The site on this bacterial DUF3006 domain-containing protein posed a problem of mixed chemistry. Its strands displayed leucine, isoleucine and phenylalanine side chains among two arginines and an aspartate, with a pair of glutamates on a helical segment nearby. A binder, here a nanobody (VHH), had to fit a surface on which nonpolar groups lay beside charges of both signs. All structures and effects on binding described below were computed, and none was measured experimentally.

Target sequence: MAESIEEGSLVFVADGEDGVGAVRRLLPEENAVIVYIENSGDFLIPASGVRAVHAGKVMLDLDHLSRPVLEAIGRARKSEYPH

Starting nanobody: QLQLVESGGGLVQAGGSLRLSCTASGSMYIAGWFRQGPGKEREFVAVIGGDNDTTYYVDSVKGRFTISRDNAKNTLYLQMNSLKSEDTAVYYCAARTGLYAPERYWGKGTRVTVSS

The two are predicted to dock like this:
Amino acid sequence: MAESIEEGSLVFVADGEDGVGAVRRLLPEENAVIVYIENSGDFLIPASGVRAVHAGKVMLDLDHLSRPVLEAIGRARKSEYPH
Amino acid sequence: QLQLVESGGGLVQAGGSLRLSCTASGSMYIAGWFRQGPGKEREFVAVIGGDNDTTYYVDSVKGRFTISRDNAKNTLYLQMNSLKSEDTAVYYCAARTGLYAPERYWGKGTRVTVSS
């Protein structure tokens, strides 16, 4: 069985990195989810932008995300590494 | 209770353009367009929402349709370019009033007919 996306799941972009956010709401009829991204707020992400769901974690597929989402992810990853 | 009223539908030749509007009686947090073609089930077309007005489209309309909104006017738009006969449908505005609001509200729809 494929694992399903659940509200509250932590959201990641790469193995071994800290999470960048969390799933806020499922939109099954739109085939999409609302994801909170740290320091940037809530974003609408298509299900095609989810690469994998495993052990309650959601991994995003950067190749299928819009530029505003990619920019928000970049800001969240930069907050892990003070400038 | 959110009331939604669509307008802008009509008859257009293939390759043409239409702009649909949906005026809401209040705020829309997650707002979108669905359509139902002759003899088909209602299908998702486009959605806009979240804190940053991010958008997503069904593959068959990407690059041709643009969803947008004016939150000050509680109005949702769908710009439809390069229309094809398969775009013929009744187009419905739909919206939720908050991130966790349980209900989706629907308009009555506006008919779009694309002639070849």

Numbering runs sequentially along each chain, without an antibody scheme, and residues belong to the binder unless assigned to the target.

In the starting model, Ile30, Val47 and Leu99 together covered target Leu27, Ile34 and Leu44. Asp51, Asn52 and Thr54 hydrogen-bonded to the target backbone between Ser40 and Leu44, while the backbones of Leu99 and Ala101 bonded to target Arg25. Arg104 formed salt bridges with target Glu29 and Glu30. Each mutant was made from, and compared with, the best design so far, termed the baseline.

## Mutant 1: Asn52 and Tyr56

The predicted verdict on p.Asn52Ser + p.Tyr56Trp was neutral. The larger Trp56 reached target Ala32 and Leu44 and hydrogen-bonded to the backbone of target Glu30. However, Ser52 gave up target Ser40 and Phe43, the pose shifted, and Tyr29 lost its bond to target Asp42. Gains and losses may have cancelled, and the baseline was retained.

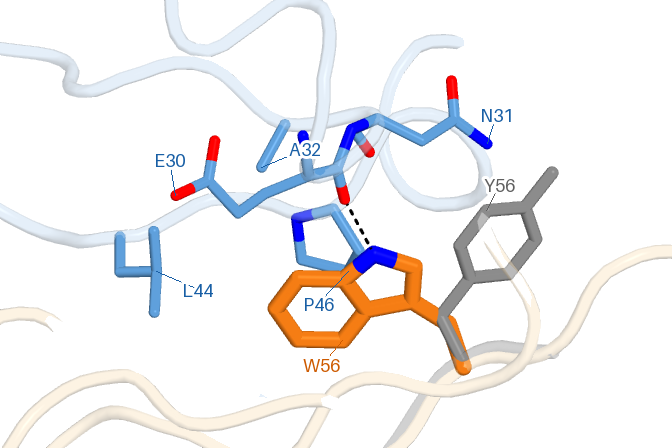
The p.Tyr56Trp site, with the old binder laid onto the new pose, the old side chain in gray, the new in orange, and target Glu30, Ala32, Leu44 and Pro46 in blue. Here and below, any dashes link polar atoms that lie close in one sampled model; the text counts only contacts that most of the models share.

## Mutant 2: Gly49 and Tyr100

With p.Gly49Arg + p.Tyr100Trp in place, predicted binding was far weaker than for the baseline. Gly49 had only grazed target Leu44, and Tyr100 target Arg24 and Arg25. The mutant could not be placed reliably, so crowding by either larger side chain remained a conjecture.

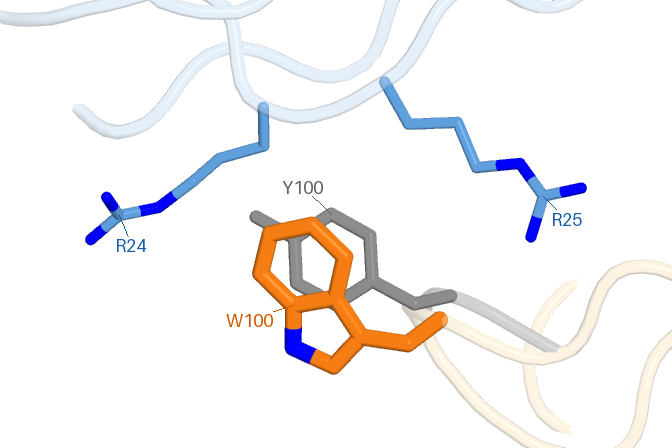
The p.Tyr100Trp substitution, laid onto the earlier pose beside target Arg24 and Arg25.

## Mutant 3: Gly98

According to the prediction, the p.Gly98Ser mutant bound much as the baseline did. Serine, like glycine, made only marginal contact with target Arg25, suggesting that its hydroxyl found no useful partner. It was not carried forward.

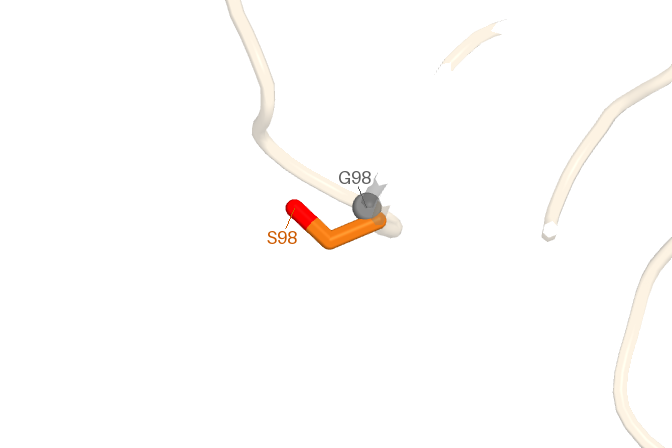
The p.Gly98Ser substitution, with no target residue near enough to be drawn.

## Mutant 4: Gly98, Leu99 and Tyr100

On this prediction, p.Gly98Ile + p.Leu99Phe + p.Tyr100His would make binding weaker. Phe99 still lay against target Arg24 but lost leucine's contact with target Ile34 and its backbone bond to target Arg25. Ile98 had no persistent partner, and His100 stayed peripheral. A flat ring may have fitted less well than branched leucine, although no substitution was isolated.

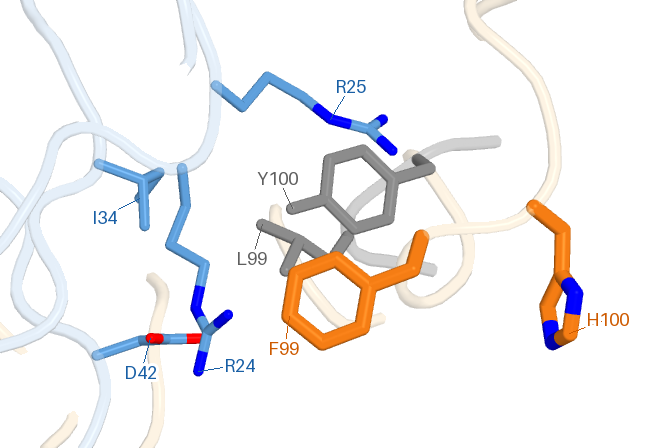
The p.Leu99Phe + p.Tyr100His substitutions near target Arg24, Arg25, Ile34 and Asp42.

## Mutant 5: Gly49 and Arg96

According to the prediction, p.Gly49Thr + p.Arg96Phe made the binder better at holding the target. Thr49 rested against target Ile34 and Leu44, nonpolar surface that glycine had scarcely reached. Phe96 kept the contact with target Arg25 without placing a second positive charge beside it. Either added packing or reduced repulsion could have contributed, and this mutant became the baseline.

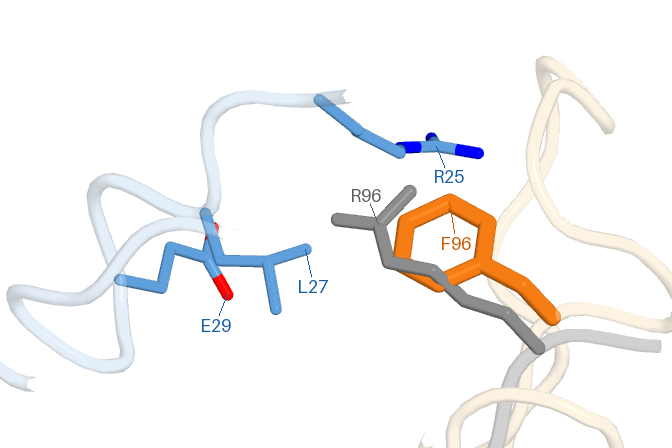
The p.Arg96Phe substitution with target Arg25, Leu27 and Glu29.

## Mutant 6: Leu99 and Tyr100

The computed consequence of p.Leu99Asp + p.Tyr100Glu was greatly weakened binding. Asp99 formed a salt bridge with target Arg24, but it left target Ile34 and approached the like charge of target Asp42. Glu100 lost tyrosine's packing against target Arg24. The new ion pair apparently could not repay the lost nonpolar contact and added repulsion.

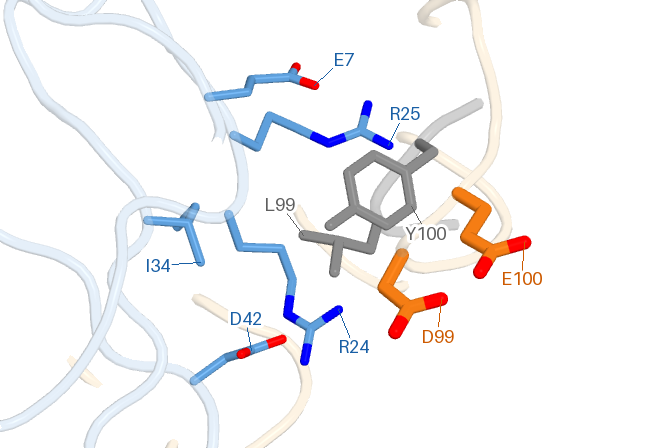
The p.Leu99Asp + p.Tyr100Glu substitutions among target Arg24, Arg25, Ile34 and Asp42.

## Mutant 7: Ile30

For p.Ile30Asp, the predicted verdict was a large loss. Ile30 had nestled against target Arg25, Leu27 and Ile34, and no dependable pose emerged for its replacement. Stripping water from a carboxylate beside two aliphatic side chains was probably too costly, even with an arginine nearby.

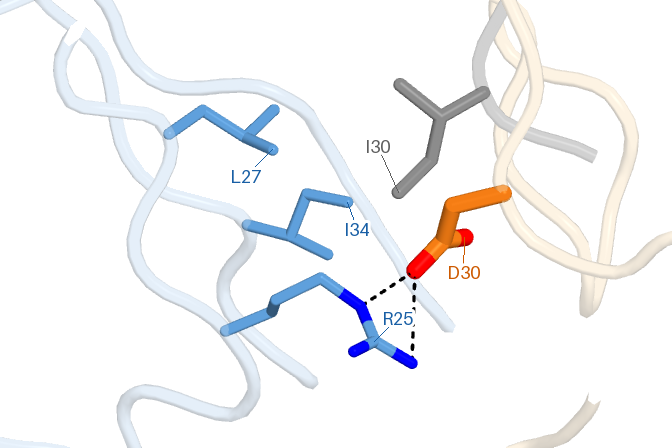
The p.Ile30Asp substitution with target Arg25, Leu27 and Ile34.

## Mutant 8: Ala101

With p.Ala101Trp in place, modelled binding was far weaker than for the baseline. Ala101 had bonded to target Arg25 through its backbone, which requires a close approach. The bulky indole may have prevented this, but the mutant's placement was too uncertain to tell.

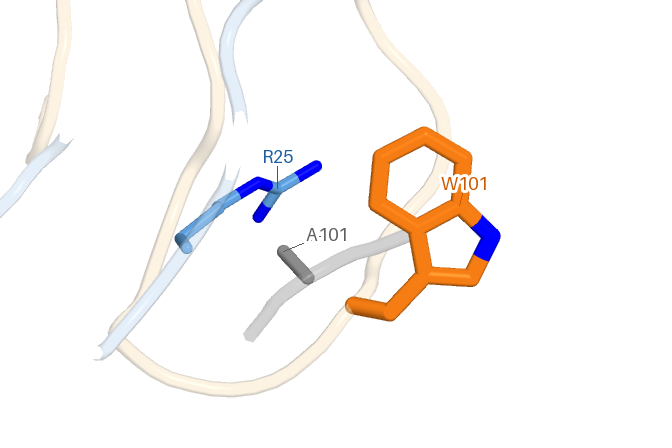
The p.Ala101Trp substitution, laid onto the earlier pose next to target Arg25.

## Mutant 9: Thr54

The p.Thr54Ser mutant was predicted to bind better than the baseline. Serine preserved the packing against target Phe43 and Leu44 and the hydrogen bond to the latter's backbone, while Tyr56 newly reached target Ala32. Removing threonine's methyl group may have eased the fit against the strand, although the contacts at position 54 showed no difference. This mutant became the baseline.

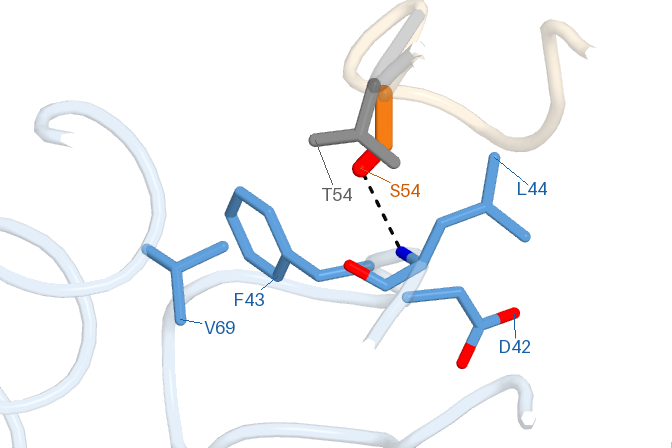
The p.Thr54Ser substitution beside target Asp42, Phe43, Leu44 and Val69.

## Mutant 10: Asn52, Ser54 and Leu99

On this prediction, p.Asn52Ser + p.Ser54Thr + p.Leu99Ala would make binding much weaker. Ser52 and Thr54 lacked the hydrogen bonds to the backbone of target Ser40 and Leu44, respectively, and the short Ala99 no longer reached target Ile34. Threonine at position 54 had already ranked below serine, but the total loss could not be apportioned.

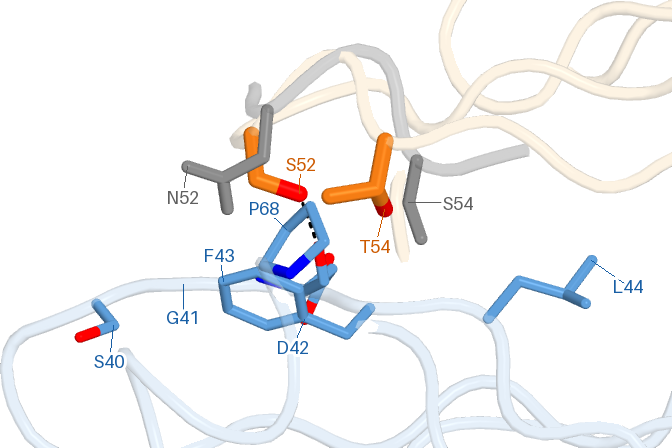
The p.Asn52Ser + p.Ser54Thr substitutions along target Ser40 to Leu44.

## Mutant 11: Leu99

According to the prediction, p.Leu99Tyr made the binder far worse at holding the target. Tyr99 kept the backbone bond to target Arg25 but lay against target Asp42 instead of target Arg24 and Ile34. Ile30 also lost target Ile34, and Tyr29 its bond to target Asp42. This single substitution suggested that a long aromatic side chain here disturbed neighbouring contacts as well as its own.

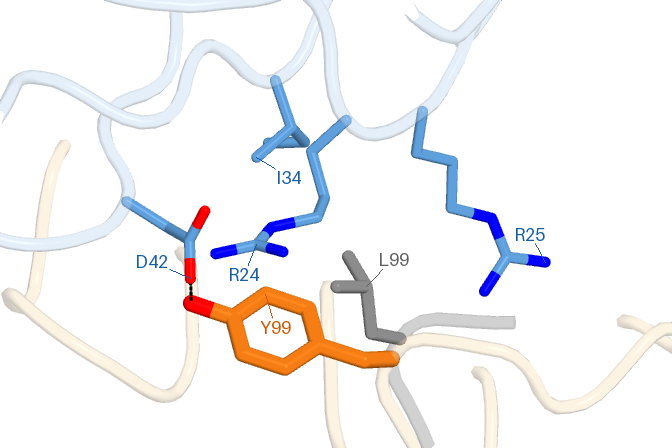
The p.Leu99Tyr substitution among target Arg24, Arg25, Ile34 and Asp42.

## Mutant 12: Phe96

The modelled consequence of p.Phe96Asp was severely weakened binding. Despite its complementary charge, Asp96 formed no salt bridge with target Arg25 and hardly reached it. Ala101 lost its bond to that arginine, although Gly98 gained one, and Leu99 parted from target Ile34. A side chain long enough to lie along the arginine seemed to matter more than opposite charge.

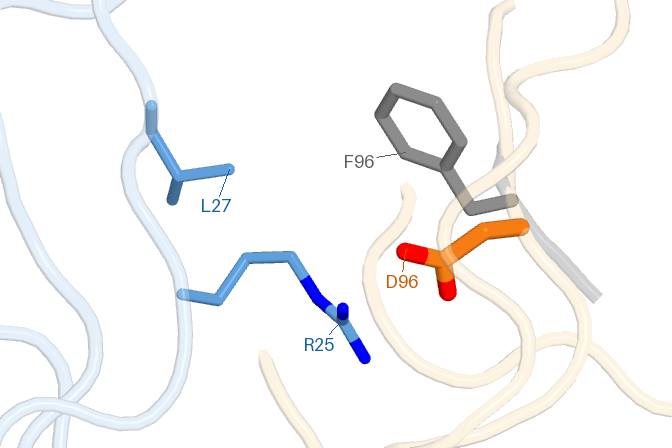
The p.Phe96Asp substitution with target Arg25 and Leu27.

## Mutant 13: Ile30, Val47 and Ser54

The computed verdict on p.Ile30Met + p.Val47Lys + p.Ser54Lys was a large loss. The original residues had together covered target Leu27, Ile34, Phe43 and Leu44, and the mutant had no trustworthy pose. Two long, charged lysines plausibly suited this surface poorly, even with target Glu30 near position 47, but methionine could also have contributed.

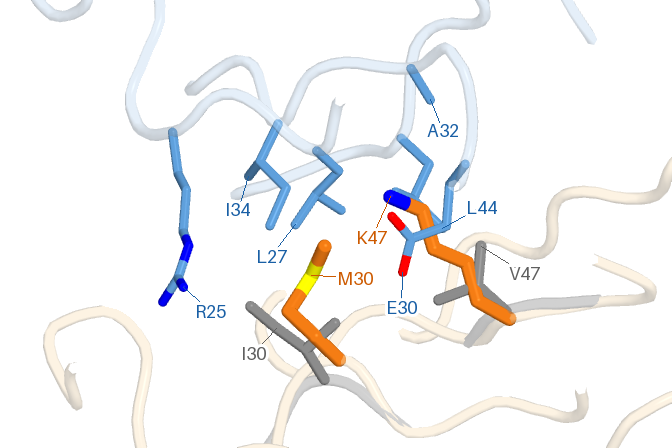
The p.Ile30Met + p.Val47Lys substitutions, laid onto the earlier pose near target Leu27, Glu30, Ile34 and Leu44.

## Mutant 14: Ser54 and Ala101

With p.Ser54Thr + p.Ala101Ser in place, binding was expected to be weaker than for the baseline. Both positions kept their contacts, but Ile30 lost target Ile34 and Tyr56 lost target Ala32. The return to threonine reversed mutant 9 and might alone have explained the decline, leaving the effect of Ser101 unresolved.

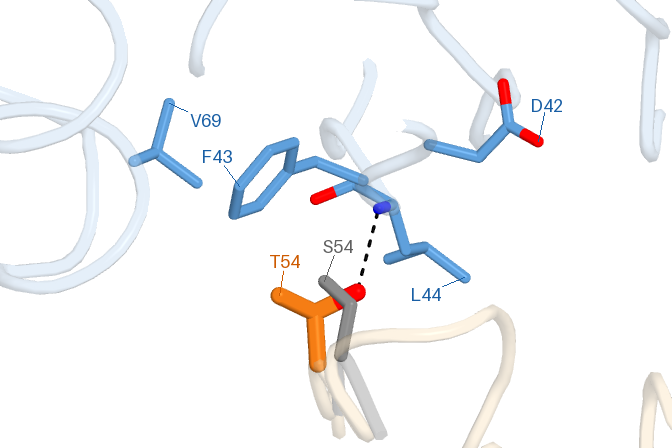
The p.Ser54Thr substitution beside target Asp42, Phe43, Leu44 and Val69.

## Mutant 15: Tyr56, Gly98 and Tyr100

According to the prediction, the p.Tyr56Leu + p.Gly98Ile + p.Tyr100Glu mutant bound better than the baseline. Leu56 retained nonpolar contact with target Leu44 and Pro46 while releasing target Ala32. Ile98 and Glu100 only brushed target Arg25, but Leu99 now packed against it. Its new neighbours may have settled the loop, or glutamate may have suited the nearby arginines, though no cause was isolated. All three substitutions entered the baseline.

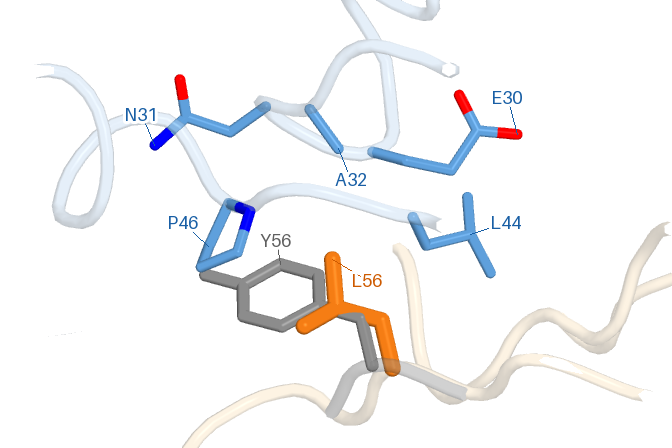
The p.Tyr56Leu substitution with target Glu30, Ala32, Leu44 and Pro46.

## Mutant 16: Phe96 and Glu100

On this prediction, p.Phe96Arg + p.Glu100Ala would leave binding about the same. Arg96 lay along target Arg25 despite their like charges, Ala100 remained marginal, and Arg104 gained a salt bridge with target Glu29. Unless opposing effects cancelled, neither Phe96 nor Glu100 was essential, which pointed indirectly to Thr49 as a contributor in mutant 5. The baseline was retained.

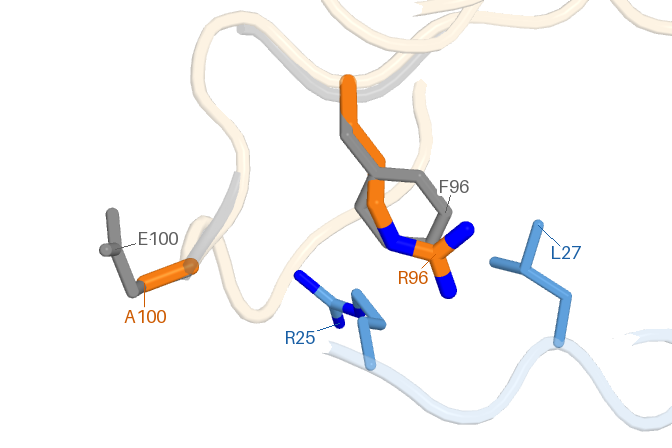
The p.Phe96Arg + p.Glu100Ala substitutions with target Arg25 and Leu27.

## Mutant 17: Ser54 and Leu56

According to the prediction, p.Ser54Val + p.Leu56Ile made the binder much worse at holding the target. Valine lacked the hydroxyl with which serine could bond to the backbone of target Leu44, and isoleucine changed the shape presented to target Leu44 and Pro46. Branching close to the binder's backbone may have hindered both, but without a reliable pose this remained an inference.

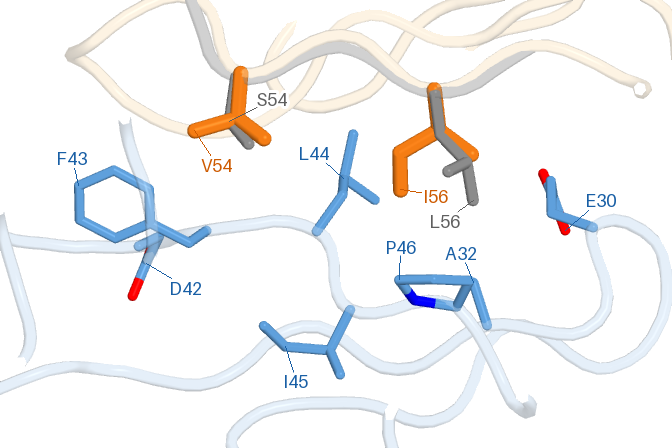
The p.Ser54Val + p.Leu56Ile substitutions, laid onto the earlier pose along target Phe43, Leu44 and Pro46.

## The resulting design and its interface

The best design overall was mutant 15, which was predicted to bind far better than the starting nanobody and had a confidently modelled interface. It carried p.Gly49Thr + p.Thr54Ser + p.Tyr56Leu + p.Arg96Phe + p.Gly98Ile + p.Tyr100Glu.

Final sequence: QLQLVESGGGLVQAGGSLRLSCTASGSMYIAGWFRQGPGKEREFVAVITGDNDSTLYVDSVKGRFTISRDNAKNTLYLQMNSLKSEDTAVYYCAAFTILEAPERYWGKGTRVTVSS

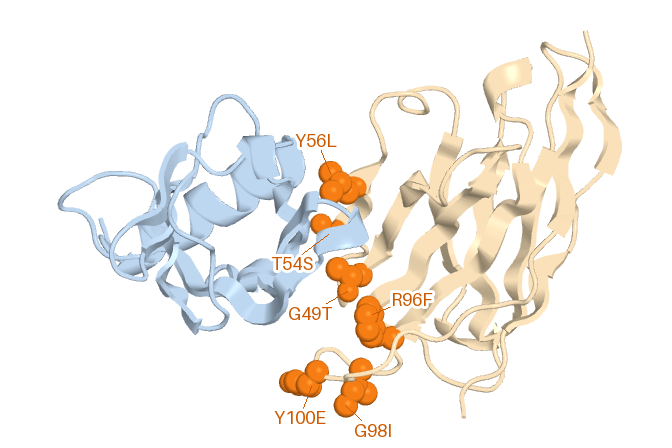
The final complex, with the target in pale blue, the binder in pale orange and side chains that differ from the start as orange spheres.

The predictions favoured covering target Leu27, Ile34 and Leu44 with uncharged side chains of modest size: Ile30, Val47, Thr49, Leu56 and Leu99. Every mutant that replaced Leu99 lost that position's contact with target Ile34 and ranked lower. Along the target strand from Ser40 to Leu44, they favoured small hydrogen-bonding residues, with Asn52 retained and serine preferred to threonine at position 54.

Around target Arg25, the favoured arrangement was a large side chain at position 96, whether phenylalanine or arginine, together with backbone bonds from Leu99 and a small Ala101. Phe34, Phe44 and Arg104 engaged the target's helical glutamates and Tyr29 bonded to target Asp42, although these positions were never varied. Peripheral positions 98 and 100 tolerated several kinds of side chain.

The predictions disfavoured aromatic residues at position 99, tryptophan at 101, and aspartate at 30, 96 or 99. Mutants bearing long cationic residues at 47, 49 or 54 also fared badly, though always with other substitutions present. For all the charge on this site, the models generally preferred close nonpolar fit and backbone hydrogen bonds to charge pairing gained at their expense.